How can a small protein grip a surface where greasy side chains lie among long, charged arginines? Covering the greasy groups releases ordered water, but any charge covered along with them needs a new partner. That is the problem posed by this site, two helical stretches and the loop between them, on a DUF465 domain-containing protein from an unclassified Hyphomicrobium.

The target sequence, possibly one domain of that protein: MDAKLVSLFQREATARLNAAEHELVAYTRTCRGKVIELPEMTRIRHLRDRVDQARIRHLRWTRYRLLAESGVN

The starting design, a 76-residue minibinder: MKKKPRYGIHQAEIESPDVLVVDKVEPDGTVTVIDAFTGEIVLKTKVPNINPNGEAFVFIDRKDKEVFIVVPLKDN

Structure prediction before any mutation:
């Protein structure tokens, strides 16, 4: 496992997680103070699912990077 | 019309949690939010007009240290 490649994927996963979280928060702020119906709720759930997927990928690459740094692999 | 689910967003400030979940919604509208890893109560707040039989969920804005609770509302 190339440590350089693992570091690149970990940085990409971090950027994707930050972008997904920003999108969820930004959309939710546009809904603040309103009564939300099914279309808006569906959008929020979709954005949350994207954050959850990005967090899992970020955790995986962070684990790989930590293992590569320790030499356990 | 009265079968269309409706939701509200309740917002509160918190210190620095990583992953939050809704632990329970009580019949009086009290929502308990916990840290998913420690189980410690992070926030306990009363949300008006919440339907306690519906599912609520929570997420955090880490930049501004705010939590958003998306709650099902009672029918009118």
């Amino acid at each position: 496992m190339d440590a350089k490649l693992v570091s690149l994927f970990q940085r990409e996963a971090t950027a994707r997680l930050n972008a997904a979280e920003h999108e969820l928060v930004a959309y939710t702020r546009t809904c603040r103070g309103k009564v939300i119906e099914l279309p808006e709720m569906t959008r929020i759930r979709h954005l949350r699912d994207r954050v959850d997927q990005a967090r899992i990928r970020h955790l995986r690459w962070t684990r790989y990077r930590l293992l590569a740094e320790s030499g356990v692999n | 019309m009265k079968k269309k689910p409706r939701y509200g967003i309740h917002q509160a400030e918190i210190e620095s949690p990583d992953v939050l979940v809704v632990d329970k919604v009580e019949p009086d509208g009290t929502v308990t939010v916990i840290d998913a890893f420690t189980g410690e109560i992070v926030l306990k707040t009363k949300v008006p007009n919440i339907n306690p039989n519906g599912e609520a969920f929570v997420f955090i804005d880490r930049k501004d240290k705010e939590v958003f609770i998306v709650v099902p509302l009672k029918d009118n």

All structures and binding effects here are predicted by computer, not measured. Each trial mutates the binder and is compared with the parent sequence, the best design up to that point.

## Trial 1: Phe59Tyr

Phe59, on the binder's fifth strand, rests against Leu24 and Thr28 of a target helix. What happens when Phe59Tyr adds a hydroxyl to the ring?

Result: Predicted affinity decreases, and no reliable binding pose emerges. There may be no room for a longer, more polar side chain, and Phe59 stays for now.

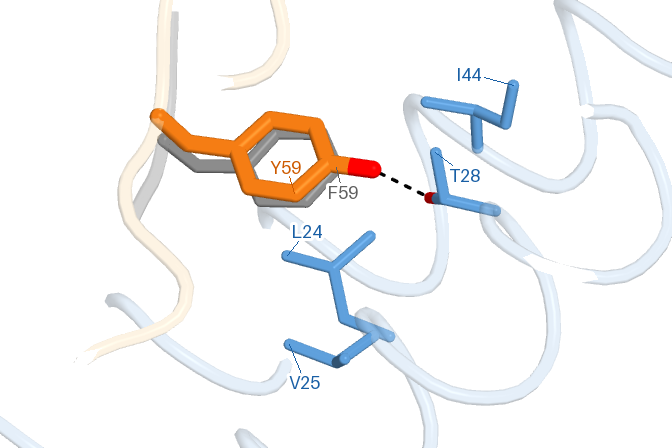
Phe59Tyr, with the old side chain in gray, the new one in orange, and target Leu24, Val25, Thr28 and Ile44 in blue. Only one of the repeated predictions is pictured each time, with dashes for its possible hydrogen bonds; the description keeps to bonds found in a majority of the models.

## Trial 2: Phe68Asp

On the sixth strand, Phe68 covers target Val25, Thr28 and Arg29. Is Phe68Asp, which offers the arginine an opposite charge, a good trade?

Result: The mutation is expected to hurt and is dropped. The binder's placement becomes uncertain, perhaps because a possible salt bridge cannot repay the loss of a broad ring.

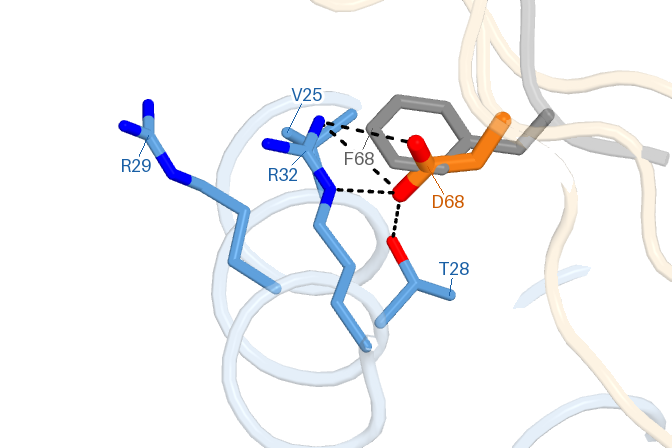
Phe68Asp beside target Val25, Thr28, Arg29 and Arg32.

## Trial 3: Tyr7Ile

Tyr7, on the first strand, forms a backbone-to-backbone hydrogen bond with target Ile36 and packs against both Ile36 and Met41. Isoleucine is hydrophobic and common in strands, so how does Tyr7Ile fare?

Result: Predicted affinity decreases sharply, with no dependable pose, and Tyr7 stays. Isoleucine has the same backbone groups, so the loss probably stems from the ring, whose packing may hold that hydrogen bond in place.

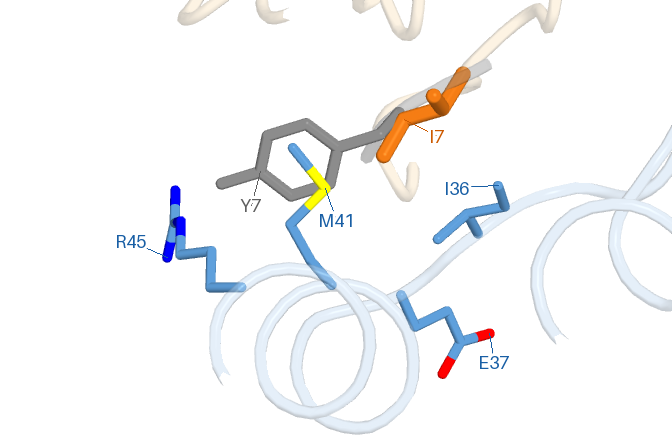
Tyr7Ile with target Ile36, Glu37, Met41 and Arg45.

## Trial 4: Phe59Val

Return to Phe59 and its contacts with target Leu24 and Thr28. What if Phe59Val makes this side chain much smaller?

Result: This is expected to help greatly, and the variant becomes the parent sequence. Val59 keeps both contacts and adds target Val25, although binder Ile9 loses target Ile36 and binder Phe68 loses Val25. A compact side chain plausibly seats the strand against the helix better than either ring does.

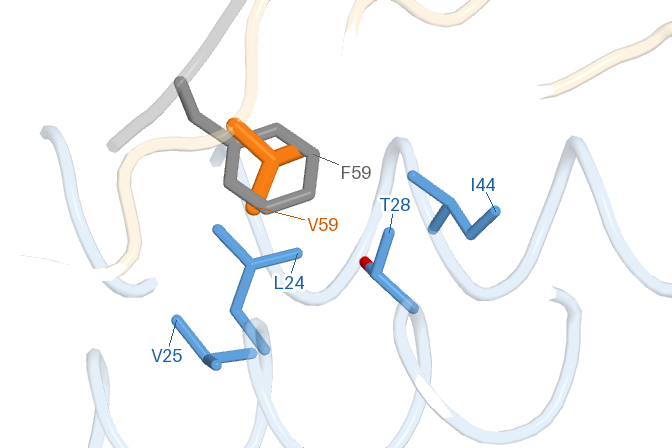
Phe59Val facing target Leu24, Val25, Thr28 and Ile44.

## Trial 5: Asp64Thr

Asp64, in a binder loop, makes a salt bridge with target Arg29. How much changes when Asp64Thr removes its charge?

Result: Predicted affinity is about the same, and the parent sequence stands. Thr64 only grazes the arginine. The bridge may be dispensable because binder Asp61 and Glu66 also pair with that residue.

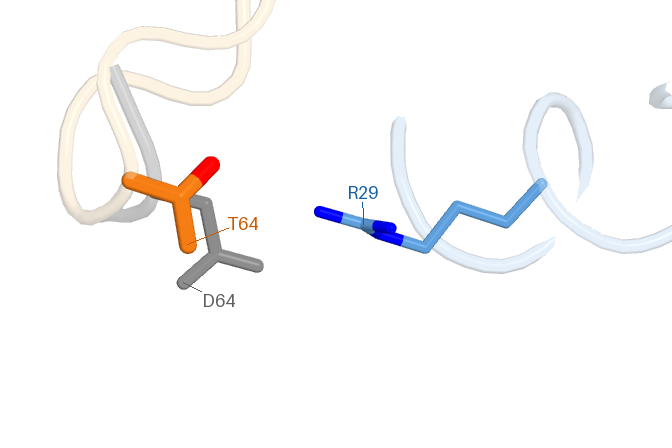
Asp64Thr next to target Arg29.

## Trial 6: Asp61Met

Asp61, on the fifth strand, also pairs with target Arg29, and it touches target Val25. What does the uncharged, greasy side chain of Asp61Met do here?

Result: A large decrease in predicted affinity rules it out. Met61 still touches Val25, but the bridge is gone, as is the packing of binder Val59 on Val25 and binder Val70 on target Met41. Bridges to one arginine need not be equal, and this one may help position the sheet.

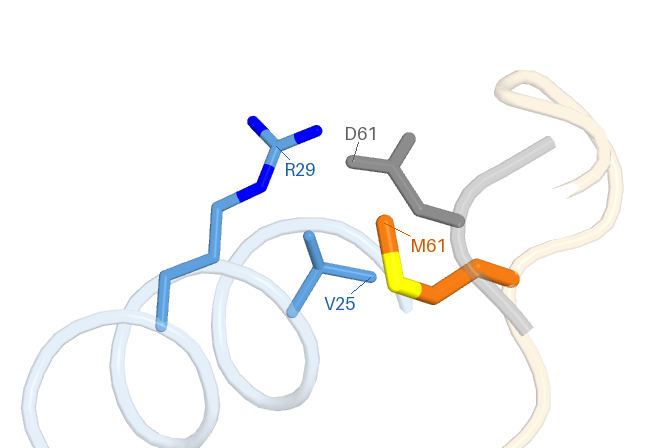
Asp61Met with target Val25 and Arg29.

## Trial 7: Ala56Val

Ala56 lies in a loop just before the fifth strand and makes no lasting contact with the target. Does Ala56Val matter?

Result: Predicted affinity increases, and Val56 joins the parent sequence. It makes no lasting contact either, so the contacts do not explain the gain. Valine might steady the start of the strand.

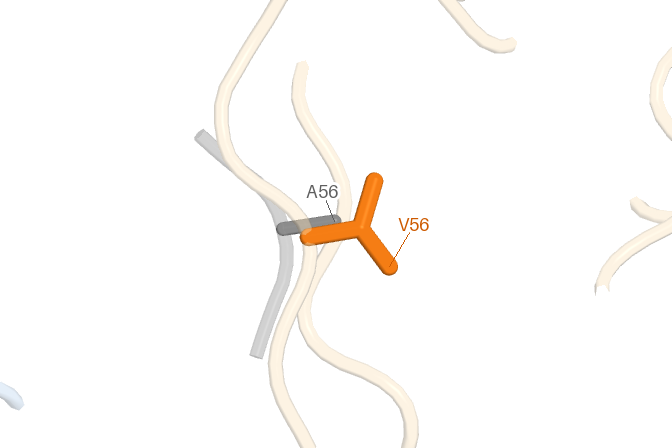
Ala56Val, with no target residue close enough to draw.

## Trial 8: Tyr7Thr, Val59Leu and Asp61Glu

Tyr7 now lies against target Ile36, Glu37 and Met41, and Val59 against target Leu24, Val25 and Thr28, while Asp61 holds target Val25 and Arg29. What follows when Tyr7Thr shrinks the first side chain and Val59Leu and Asp61Glu lengthen the others?

Result: Together they are expected to hurt badly, and none is kept. No trustworthy pose remains. Ring loss at position 7 and crowding at 59 would fit earlier trials, but the blame cannot be divided.

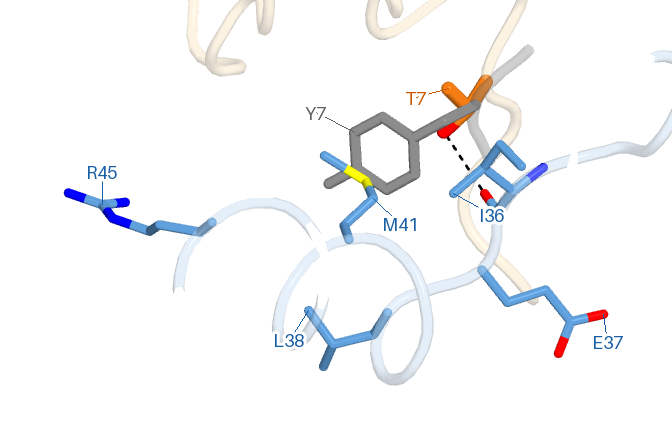
Tyr7Thr among target Ile36, Glu37, Leu38, Met41 and Arg45.

## Trial 9: Phe57Leu

Phe57, on the fifth strand, meets Met41, Ile44 and Arg48 of the target's other helical stretch. Phe57Leu keeps the position hydrophobic, but what does it do to the fit?

Result: Predicted affinity decreases steeply, so the mutation is discarded. Leu57 keeps Met41 and Ile44 but misses Arg48, the binder shifts, and its Gln11 stops packing against target Arg32. Reaching Arg48 may help fix the binder's orientation.

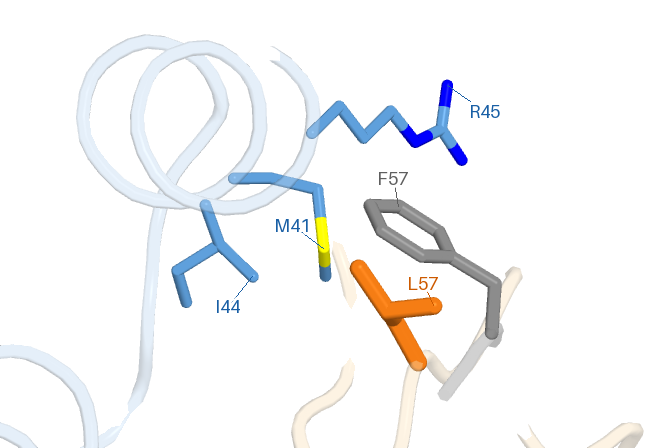
Phe57Leu with target Met41, Ile44 and Arg45, the old binder laid onto the new pose.

## Trial 10: Lys4Arg, Pro5Glu and Gln11Phe

Loop residues Lys4 and Pro5 brush target Glu37, with Pro5 also skimming Ile36 and Leu38. On the first strand, Gln11 packs against and hydrogen-bonds to target Arg32. How do Lys4Arg, Pro5Glu and Gln11Phe add up?

Result: The set is expected to hurt and is left behind. Arg4 gains a salt bridge with Glu37, Glu5 remains peripheral, and Phe11 touches Arg32 without the hydrogen bond. That lost bond, a looser loop or an acid near Glu37 could each outweigh the new bridge.

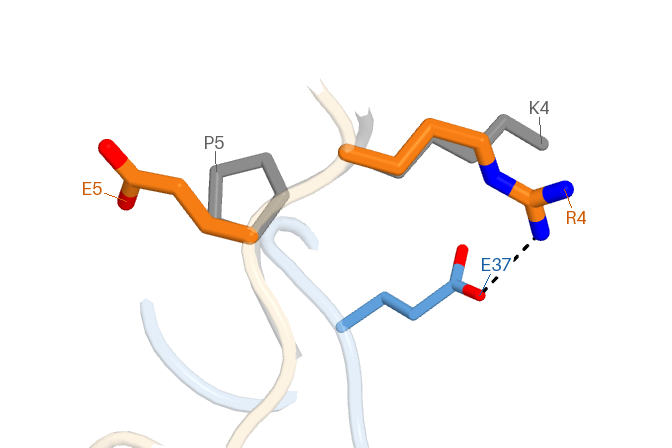
Pro5Glu and Lys4Arg near target Glu37.

## Trial 11: Phe57Asn

Consider Phe57 again, against target Met41, Ile44 and Arg48. What if Phe57Asn puts a small polar group there?

Result: Predicted affinity decreases, and the parent sequence is unchanged. Asn57 touches Met41 and Arg48 and hydrogen-bonds to the latter, but loses Ile44. Holding Arg48 may be why it costs less than leucine.

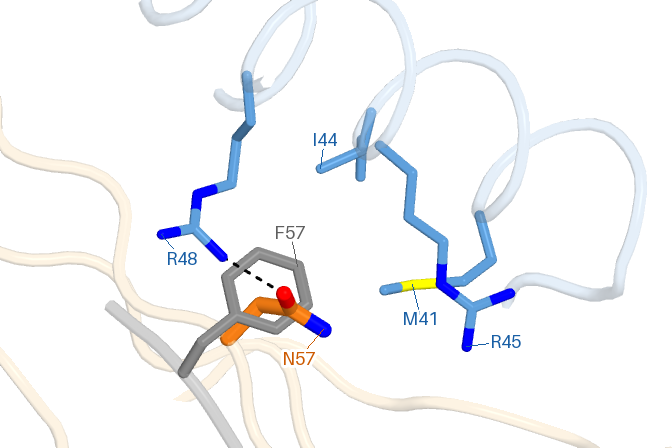
Phe57Asn with target Met41, Ile44, Arg45 and Arg48.

## Trial 12: Phe57Ile

Isoleucine has leucine's atoms but branches nearer the backbone. How does Phe57Ile suit the ring's three target partners, Met41, Ile44 and Arg48?

Result: Predicted affinity holds roughly level, so the mutation is not adopted here. Ile57 reaches all three plus target Arg45. Binder Val19 and Val70 gain target Arg55 and Ile44 respectively, while binder Ile9 loses target Thr28. Spanning the patch seems to count for more than being aromatic.

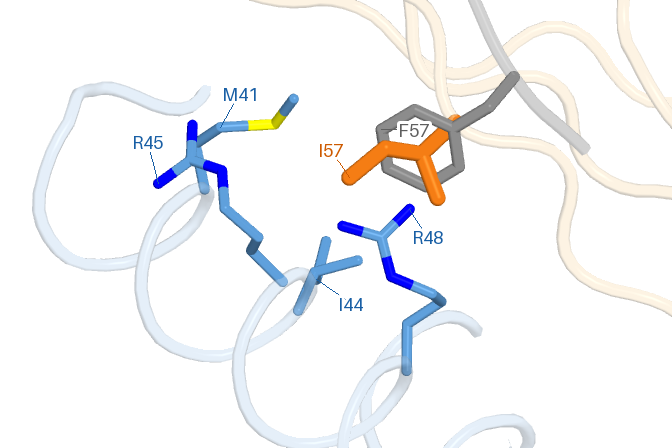
Phe57Ile against target Met41, Ile44, Arg45 and Arg48.

## Trial 13: Phe68Ile

Phe68 currently lies over target Thr28 and Arg29. What does the same exchange, Phe68Ile, do on the sixth strand?

Result: Here it is expected to hurt severely, and Phe68 stays. The variant cannot be placed with confidence. A flat ring may cover the arginine's long side chain in a way that a branched group cannot.

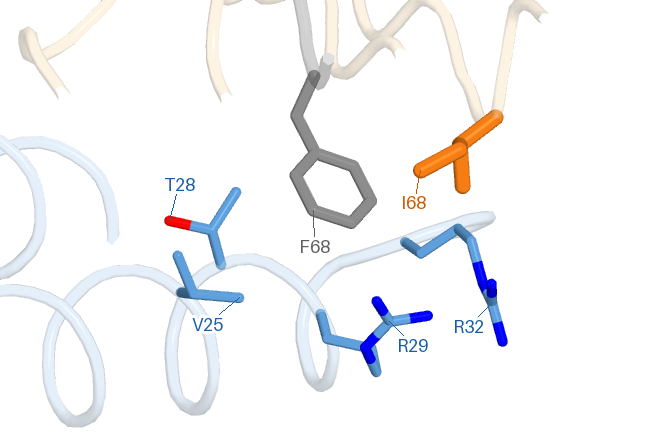
Phe68Ile with target Val25, Thr28, Arg29 and Arg32, the variant laid onto the earlier design's pose.

## Trial 14: Pro17Gly, Phe57Ile and Asp64Thr

Loop residue Pro17 has no stable target contact, Phe57 spans target Met41, Ile44 and Arg48, and Asp64 pairs with target Arg29. What happens when Pro17Gly accompanies Phe57Ile and Asp64Thr?

Result: Predicted affinity increases, and all three enter the parent sequence. Ile57 again adds target Arg45, Thr64 hardly reaches Arg29, and Gly17 finds no steady partner. Binder Val19, Glu55 and Val70 gain packing on target Arg55, Met41 and Ile44 respectively, while binder Ile9 and Gln11 lose theirs on target Thr28 and Arg32. Two of the mutations are neutral alone, so glycine may let its loop settle, or the three may cooperate.

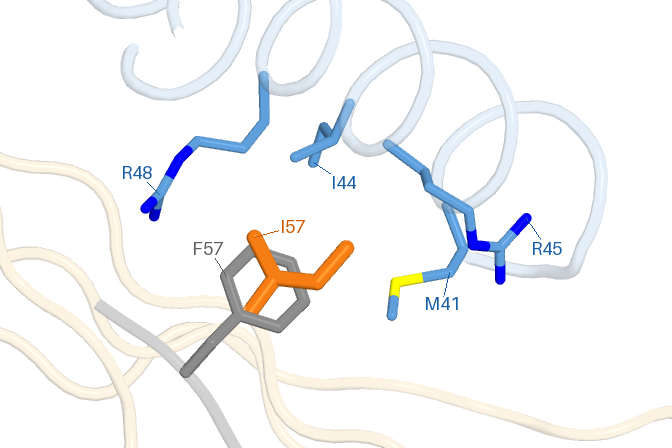
Phe57Ile amid target Met41, Ile44, Arg45 and Arg48.

## Trial 15: Phe68Met

In this parent sequence, Phe68 touches target Thr28, Arg29 and Arg32. How does the long, flexible side chain of Phe68Met compare?

Result: Predicted affinity decreases greatly, the pose is uncertain, and the ring is retained. With aspartate, isoleucine and methionine all falling short, a rigid aromatic face is the likely requirement.

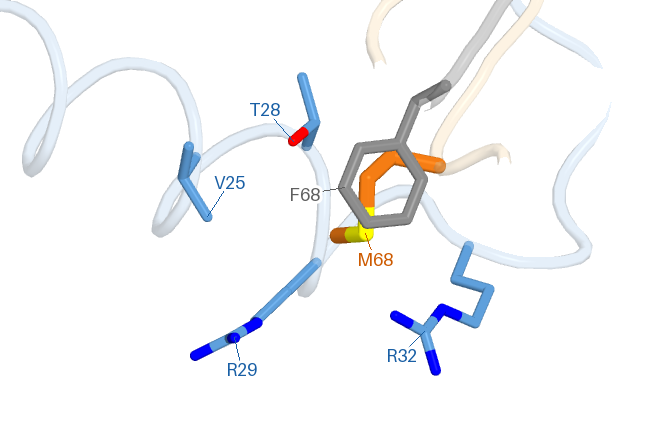
Phe68Met beside target Val25, Thr28, Arg29 and Arg32.

## Trial 16: Ile60Leu

Ile60, on the fifth strand, makes only glancing contact with target Val25. Does moving one methyl group, as Ile60Leu does, make a difference?

Result: It is expected to hurt a great deal and is rejected. No convincing pose is found, and so faint a contact does not explain why. Strand side chains alternate sides, so Ile60 may face the binder's core and support Val59 and Asp61 from behind.

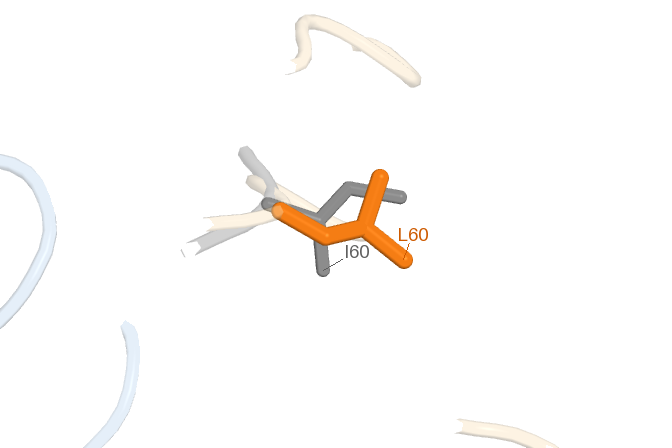
Ile60Leu, with no target residue near enough to show.

## Trial 17: Asp61Ile, Arg62Lys and Glu66Asp

Asp61 touches target Val25 and, like Glu66 on the sixth strand, pairs with target Arg29. Loop residue Arg62 pairs with target Glu21 but sits near the like charge of target Arg55. What comes of removing one charge with Asp61Ile and reshaping two with Arg62Lys and Glu66Asp?

Result: Predicted affinity decreases sharply, leaving no reliable pose, and the parent sequence stands. Losing the acid at position 61 echoes Asp61Met, though the other two mutations may contribute.

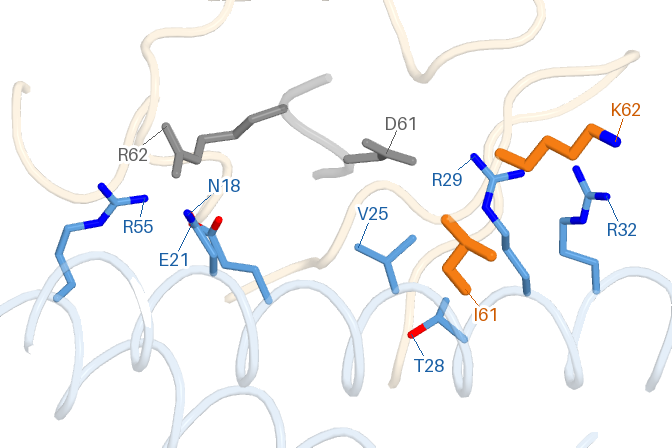
Arg62Lys and Asp61Ile with target Asn18, Glu21, Val25, Thr28, Arg29, Arg32 and Arg55, the variant laid onto the earlier design's pose.

## What does this target want?

The best design overall is that of trial 14, carrying Pro17Gly, Ala56Val, Phe57Ile, Phe59Val and Asp64Thr. Its interface is modelled with confidence, and its predicted affinity is far above that of the start.

Its sequence: MKKKPRYGIHQAEIESGDVLVVDKVEPDGTVTVIDAFTGEIVLKTKVPNINPNGEVIVVIDRKTKEVFIVVPLKDN

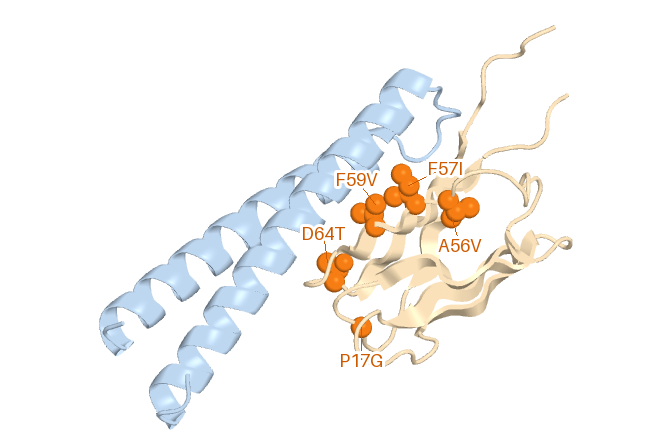
The whole final complex, with the target in pale blue, the binder in pale orange, and side chains that differ from the start as orange spheres.

The predictions favor a sheet whose hydrophobic side chains are matched to the target by shape. Rings are preferred at binder position 7, beside the backbone hydrogen bond to target Ile36, and at 68, over target Thr28, Arg29 and Arg32. Position 59 does best with a compact valine, and 57 with an isoleucine or phenylalanine that spans target Met41, Ile44 and Arg48.

Around this center, the favored design pairs charges: binder Asp61 and Glu66 with target Arg29, binder Arg62 with target Glu21, and binder Glu55 and Asp18 with target Arg45 and Arg55 respectively. The acid at 61 appears important, whereas the one at 64 can go. Away from the main contacts, the predictions prefer valine at 56 and isoleucine at 60. They argue against a ring at 59, against removing the rings at 7 and 68 or the charge at 61, and against treating leucine and isoleucine as interchangeable.